# Design review: a minibinder against GldH

The target was the gliding motility lipoprotein GldH from a Flavobacteriales bacterium.

Target sequence: MTNRHVFITALVTLTLFVSSCDQEQFFFEAKVIEQGEWPLDYSPFFSFNTTDTSSYLDFYLDIRNNEKYRYRNIYTFIDMTFPNGRQLKDTIHFPNMATSDGAWTGKGIGGSYDNSILYKSRKKLPLPGDYKIKVTHAMRDTVLVGIEKVGIHIDLHNAK

Starting binder sequence: DEELIKELEELAEEDPKEGLDKISEKMDEILKEGGQQELYFRLRKLFNKYRKKNPNYPIEPFN

Folding the sequences together gives this model.
Amino acid sequence: MTNRHVFITALVTLTLFVSSCDQEQFFFEAKVIEQGEWPLDYSPFFSFNTTDTSSYLDFYLDIRNNEKYRYRNIYTFIDMTFPNGRQLKDTIHFPNMATSDGAWTGKGIGGSYDNSILYKSRKKLPLPGDYKIKVTHAMRDTVLVGIEKVGIHIDLHNAK
Amino acid sequence: DEELIKELEELAEEDPKEGLDKISEKMDEILKEGGQQELYFRLRKLFNKYRKKNPNYPIEPFN
């Protein structure tokens, strides 16, 4: 075998691995919380349509906080409505938006910090059709100050 | 759930601090166990009603 055949085979193999590592998000959307003030009666709402019932998916709650956020943790309710109208209701606790020393753990600079919280792992969607996800803060505050964005992203699960 | 809400409201009218303590305990229990979101929303509404009347009562316990 010539060195060119071995090199071409290795290059194609590397390209396939890079393509696998670059799998696109299944879904992504984020909503801006006006003035960074999240009222208890505002529930960001996300919807998507799919026919894919065979892929394993990881579900993330995305929260951007700023320096005005007063807690180390956050509780949310995440309600998913399936195409047949049934609902799955989850209570999601993220205890570590800040370290015990008060440093924000989210990614970012300049006073805004992005947190991605995995709340479902390796799950299949059981039905084709329209899905809806609703997120409500479950803190006691009438208005939760210091939350700038709330989002959902769903990725294909890497561990095949 | 109707009976619990009525009992807690009556307690909070008679003894606001004790009422707020009991409402807060139940809310924490629901968050820890999961489920019962509708009851949580009703309790949070009741909590905020009596906390507004008692502004020195803390909004959230710190973790």

All structures and mutation effects described here were predicted by computation, and none was measured in an experiment.

## Trial 1: F47K

Versus the starting design, the first reference, the F47K variant was predicted to be a much weaker binder. F47, on binder helix 3, had rested against target R140, and with lysine there the complex could not be modelled reliably. Replacing an aromatic ring with a positive charge beside that arginine probably turned favorable packing into repulsion.

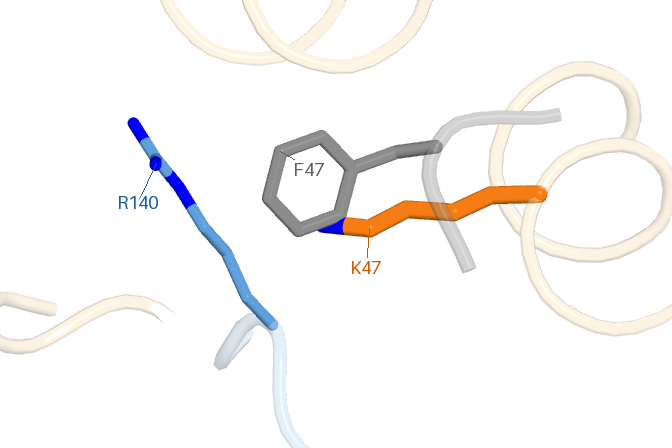
F47K beside target R140, with the old side chain in gray, the new one in orange and the target in blue. Only one of the repeated predictions is pictured each time, with dashes for its possible hydrogen bonds; the text goes by what most predictions agree on, which may be fewer bonds.

## Trial 2: N63Q

Following N63Q, the binder was expected to bind about as strongly as before. Its C-terminal N63 had only grazed target R72, and glutamine found no lasting partner. Binder I59 stopped packing against target R140 at no evident cost. The reference was unchanged.

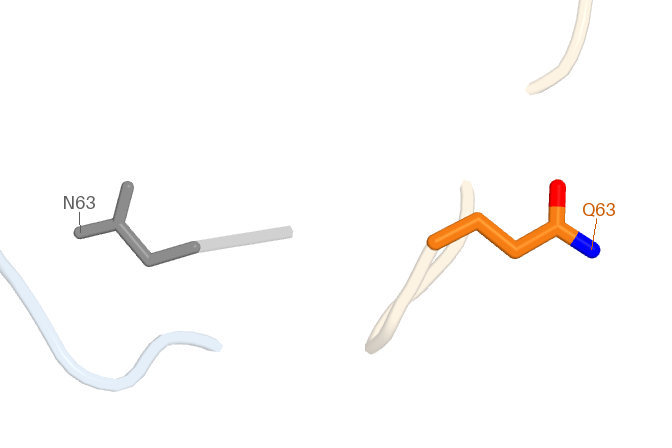
N63Q, with the old binder laid onto the new pose and no target residue near enough to draw.

## Trial 3: Y40T

For the Y40T variant, predicted affinity fell sharply relative to the reference. On helix 3, binder Y40 had packed against target F77 and A138 and hydrogen-bonded to the A138 backbone. The variant had no dependable binding pose, plausibly because the short, branched threonine could not fill the ring's space.

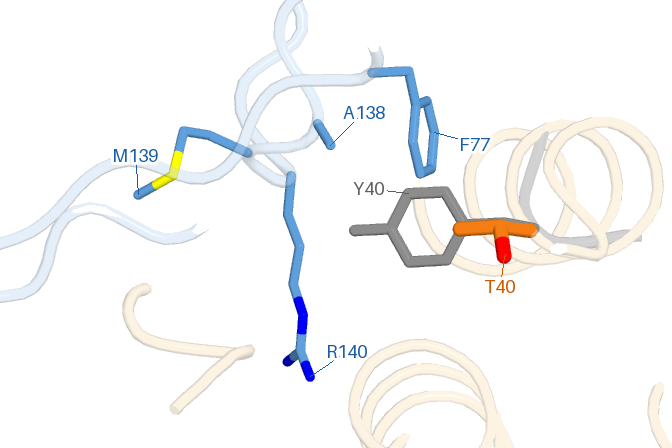
Y40T laid onto the earlier pose, with target F77, A138, M139 and R140.

## Trial 4: Y40K

Modelled binding after Y40K was far worse than that of the reference, and again the binder could not be placed with confidence. Lysine had more reach than threonine, but a flexible, charged chain was probably a poor substitute for a ring against nonpolar target F77 and A138.

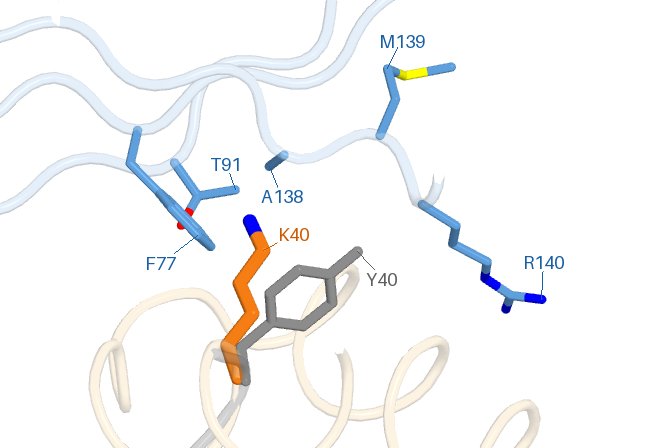
Y40K laid onto the earlier pose, with target F77, T91, A138, M139 and R140.

## Trial 5: Y40F

In the modelled complex, Y40F was an affinity-enhancing mutation. Binder F40 kept the packing against target F77 and A138 while giving up the hydrogen bond to the A138 backbone. The ring thus appeared to be the useful part of tyrosine, and the hydroxyl may have cost more to bury than its bond returned. This variant became the reference.

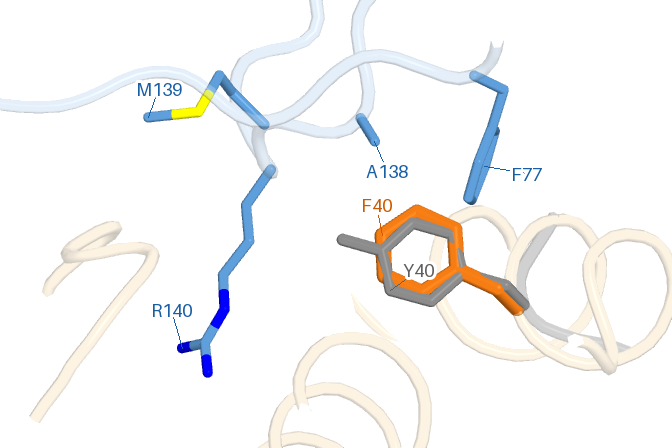
Y40F among target F77, A138, M139 and R140.

## Trial 6: N48P

Much weaker binding was computed for N48P. Binder N48, on helix 3, had hydrogen-bonded to the backbone of target R140 and packed against T142, whereas proline only brushed T142. Binder S24 also lost its backbone hydrogen bond to target R140, although binder R44 gained a bond to target H137. Proline could not replace the amide as a donor and probably distorted the helix too.

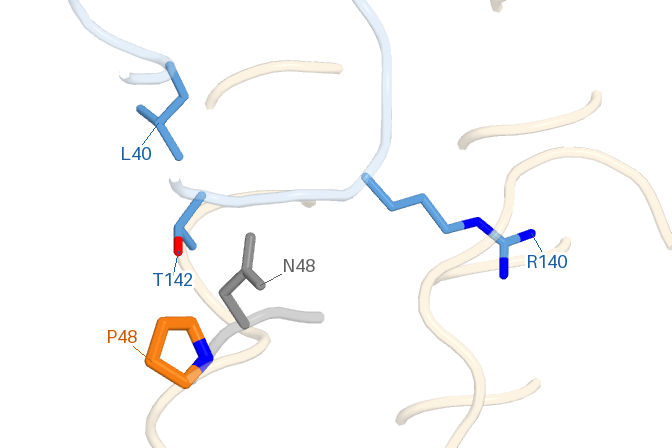
N48P near target L40, R140 and T142.

## Trial 7: R44E

Versus the reference, the R44E variant was predicted to be by far the weaker binder. From helix 3, binder R44 had lain against target L40 and R140 and hydrogen-bonded to the backbone of H137 and M139. No reliable pose emerged with glutamate, which is shorter and cannot donate to backbone carbonyls, a likely reason for the loss.

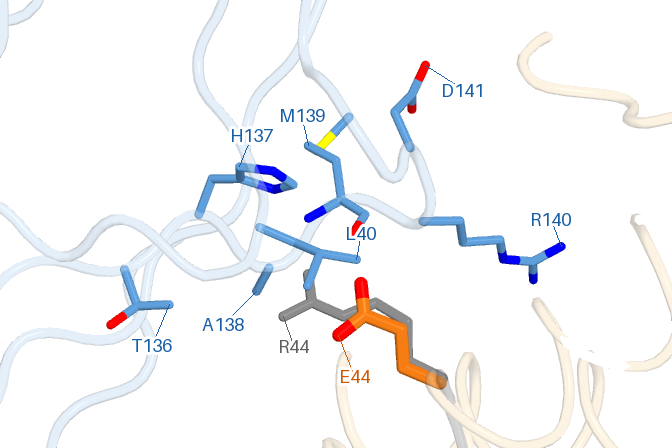
R44E laid onto the earlier pose, with target L40 and T136 through D141.

## Trial 8: F41W+N48E

Following F41W+N48E, both on helix 3, the binder was expected to bind much more weakly. W41 kept contact with target F77 and T136 and added L40. E48 hydrogen-bonded to target T142, but asparagine's bond to the target R140 backbone was gone. Binder Q37 also lost its bond to target D79, and binder F47 its packing against target R140. The pair may have shifted the helix, but neither mutation could be blamed alone.

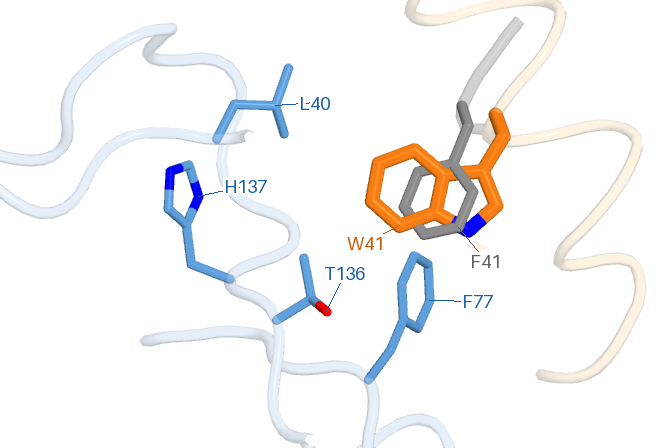
F41W with target L40, F77, T136 and H137.

## Trial 9: S24T

For the S24T variant, predicted affinity stayed about level with the reference. Binder S24, on helix 2, had bonded to target R140 through both backbone and side chain. Threonine kept the side-chain hydrogen bond and traded the backbone one for packing, apparently an even exchange. It was not carried forward.

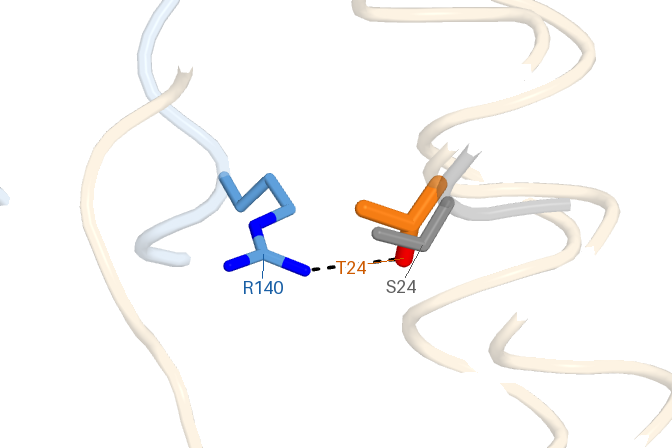
S24T beside target R140.

## Trial 10: N63D

Modelled binding after N63D was on par with that of the reference. Neither residue held a stable contact with the target, which may explain why a new charge at the binder's tip mattered little. Binder F41 lost its packing against target T136 without apparent penalty. The reference kept N63.

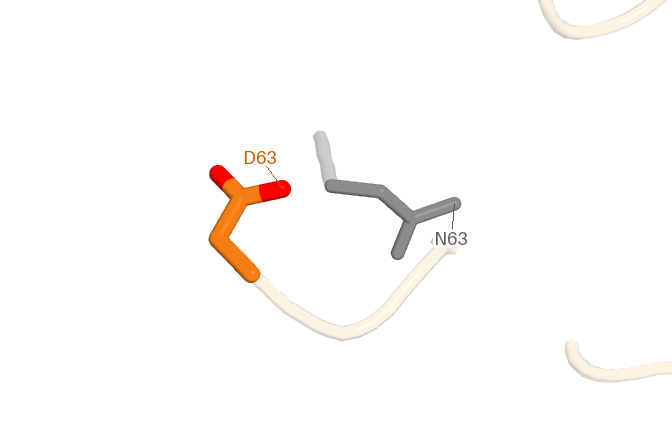
N63D, with the old binder laid onto the new pose and no target residue within drawing range.

## Trial 11: F62P

In the modelled complex, F62P enhanced affinity. The contacts did not explain this: neither residue at this binder loop position engaged the target steadily, and binder S24 lost its backbone hydrogen bond to target R140. Proline may have stiffened the tail or removed an unhelpfully exposed ring. F62P joined Y40F in the reference.

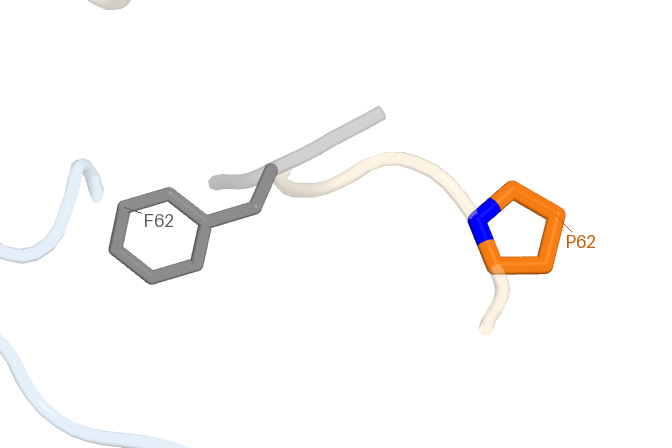
F62P, with the old binder laid onto the new pose and no target residue close enough to show.

## Trial 12: S24T

Essentially unaltered binding was computed for S24T on the updated reference. This time threonine replaced serine's hydrogen bond to target R140 with packing. In the binder's tail, E60 gained a backbone hydrogen bond to target R140, and P61 settled against target M139. These added contacts brought no clear benefit, and S24 stayed.

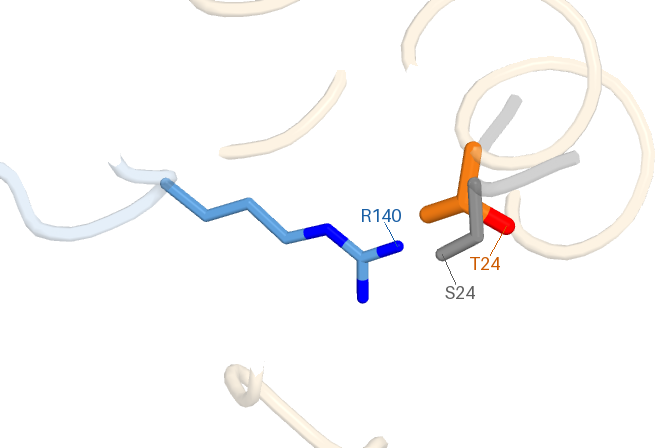
S24T next to target R140.

## Trial 13: F40M+R44L

Versus the reference, the F40M+R44L variant was predicted to be a much weaker binder. Binder M40 still met target F77 but no longer A138. Binder L44 packed against target L40, A138 and R140, without arginine's hydrogen bonds to H137 and M139. Binder L31 also left target F77, and new bonds from binder Q37 and N48 to the target's D90 backbone and T142, respectively, did not compensate. Losing the ring, the arginine or both could have caused the drop.

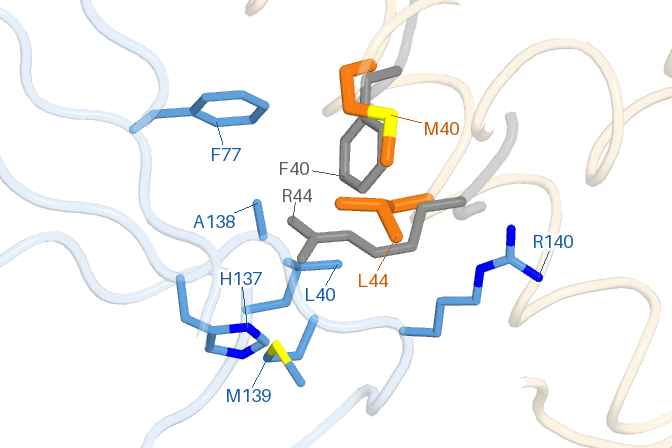
F40M+R44L with target L40, F77 and H137 through R140.

## Trial 14: E60L+N63Q

Following E60L+N63Q in the C-terminal loop, the binder was expected to bind more strongly. Binder E60 had packed against target Y71 and R140, with a salt bridge to R140 and a hydrogen bond to its backbone, but had also sat near the like charge of target D141. L60 simply bonded to R140 through its own backbone. Binder Q63 skimmed target Y75, and binder R44 stopped packing against target R140.

Relief of the repulsion may have outweighed the lost contacts. The neutral result for N63Q in trial 2 pointed toward E60L, though that background differed and E60L was never tested alone. Both mutations entered the reference.

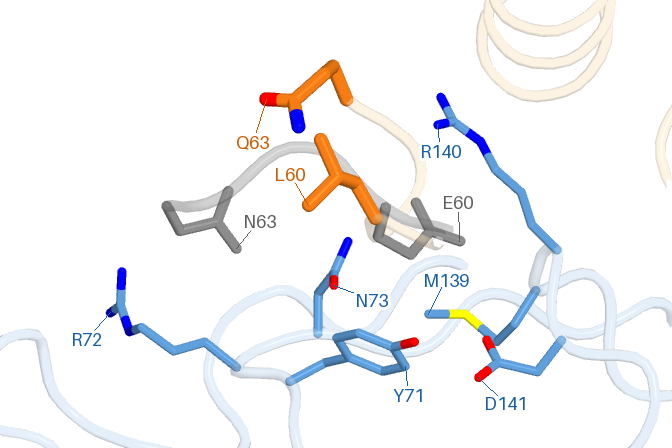
E60L+N63Q with target Y71, R72, N73, M139, R140 and D141.

## Trial 15: D28L

For the D28L variant, predicted affinity fell relative to the reference. On helix 2, binder D28 had formed a salt bridge with target R140, while leucine lay against target Y75. Binder S24 and R44 gained contacts with target R140, as did binder N48 with target T142. However, binder I59 lost its packing against target R140 and D141, and binder P62 its backbone bond to target N73. The salt bridge may have helped position R140 for the tail, and D28 was retained.

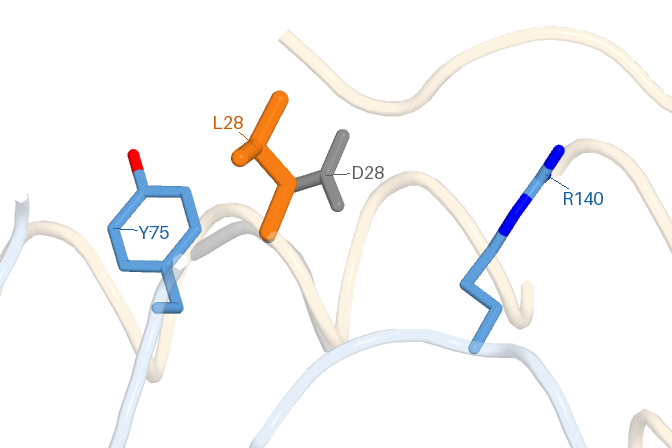
D28L with target Y75 and R140.

## Trial 16: N48Y+L60Y

Modelled binding after N48Y+L60Y was worse than that of the reference. Binder N48 had by now made only glancing contacts, whereas Y48 packed against target L40 and T142 and bonded to the D141 backbone. Binder Y60, however, lost the backbone hydrogen bond to target R140, and binder R44 came away from target L40. These losses may have outweighed the gains, but the mutations' effects could not be separated.

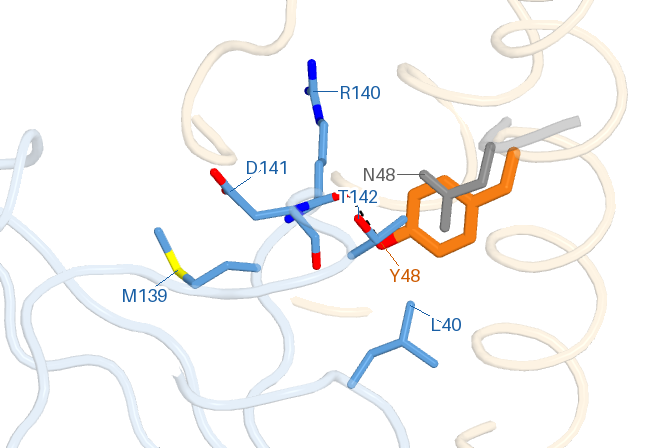
N48Y with target L40 and M139 through T142.

## Trial 17: R44A

In the modelled complex, R44A was a strongly affinity-reducing mutation. Alanine scarcely reached target L40 and made none of arginine's bonds to the backbone of target H137 and M139. Binder I59 lost its packing against target R140 and D141, though binder P62 gained contact with R140. Since alanine introduced no negative charge, the result suggested that arginine's own interactions mattered.

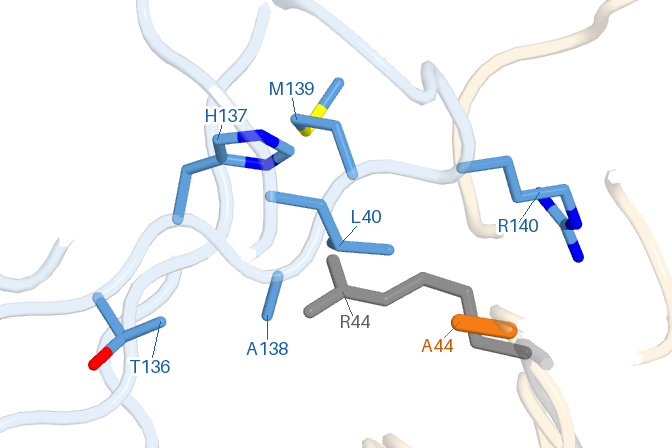
R44A with target L40 and T136 through R140.

## Trial 18: L31W+G34H

Far weaker binding was computed for L31W+G34H. Binder L31, on helix 2, had nestled against target Y75 and F77, while G34 in the following loop had lightly touched target T91. The variant yielded no trustworthy pose. Tryptophan may have crowded the interface, or histidine may have strained a turn suited to glycine, but neither was tested separately.

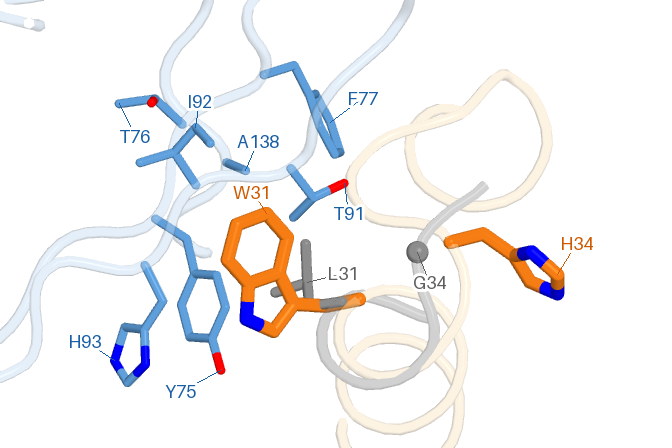
L31W+G34H laid onto the earlier pose, with target residues including Y75, F77, T91 and H93.

## Trial 19: R44Y

Versus the reference, the R44Y variant was predicted to be the weaker binder. Tyrosine packed against target L40 and R140 and hydrogen-bonded to the target backbone at R140 and D141 instead of H137 and M139. Its size and donor group may explain why the penalty was milder than with alanine or glutamate. The reference kept R44.

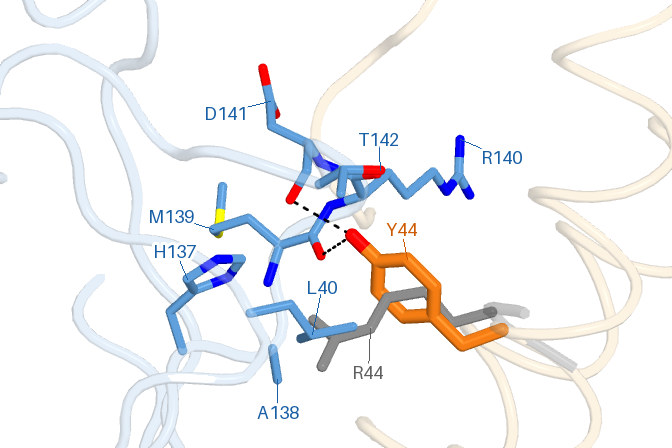
R44Y with target L40 and H137 through T142.

## The final design and what the predictions favored

The best design came from trial 14 and carried Y40F+E60L+F62P+N63Q. It was predicted to bind far better than the start, with a confidently modelled interface.

Final binder sequence: DEELIKELEELAEEDPKEGLDKISEKMDEILKEGGQQELFFRLRKLFNKYRKKNPNYPILPPQ

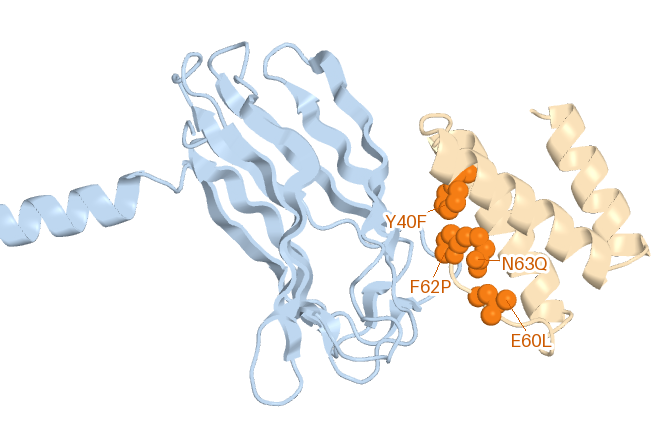
The final complex, with the target in pale blue, the binder in pale orange and side chains that differ from the start as orange spheres.

The predictions favored a binder that surrounded target R140. Binder M27, F47 and I59 supplied nonpolar packing, D28 a salt bridge, and L60 a backbone hydrogen bond. Nearby, arginine was the best residue tried at binder position 44, lying against target L40 and bonding to the backbone of target H137 and M139.

On the target's strands, the favored arrangement covered F77 with binder L31, Q37, F40 and F41, with Q37 also hydrogen-bonding to target D79. Binder position 40 did best with a plain aromatic ring. The preferred tail had no acid at position 60, near target D141, and had proline at 62. In the final model, that proline packed against target Y75 and M139 and bonded through its backbone to target N73, while binder P61 met target Y71. Binder positions 24 and 63 tolerated the conservative mutations tried.

The predictions disfavored lysine at binder position 47, threonine or lysine at 40, proline at 48, leucine at 28 and every replacement tried for R44. The pairs that added bulky aromatics at 31 and 34, at 41, or at 48 and 60 also lowered predicted affinity, although no single mutation among them was isolated.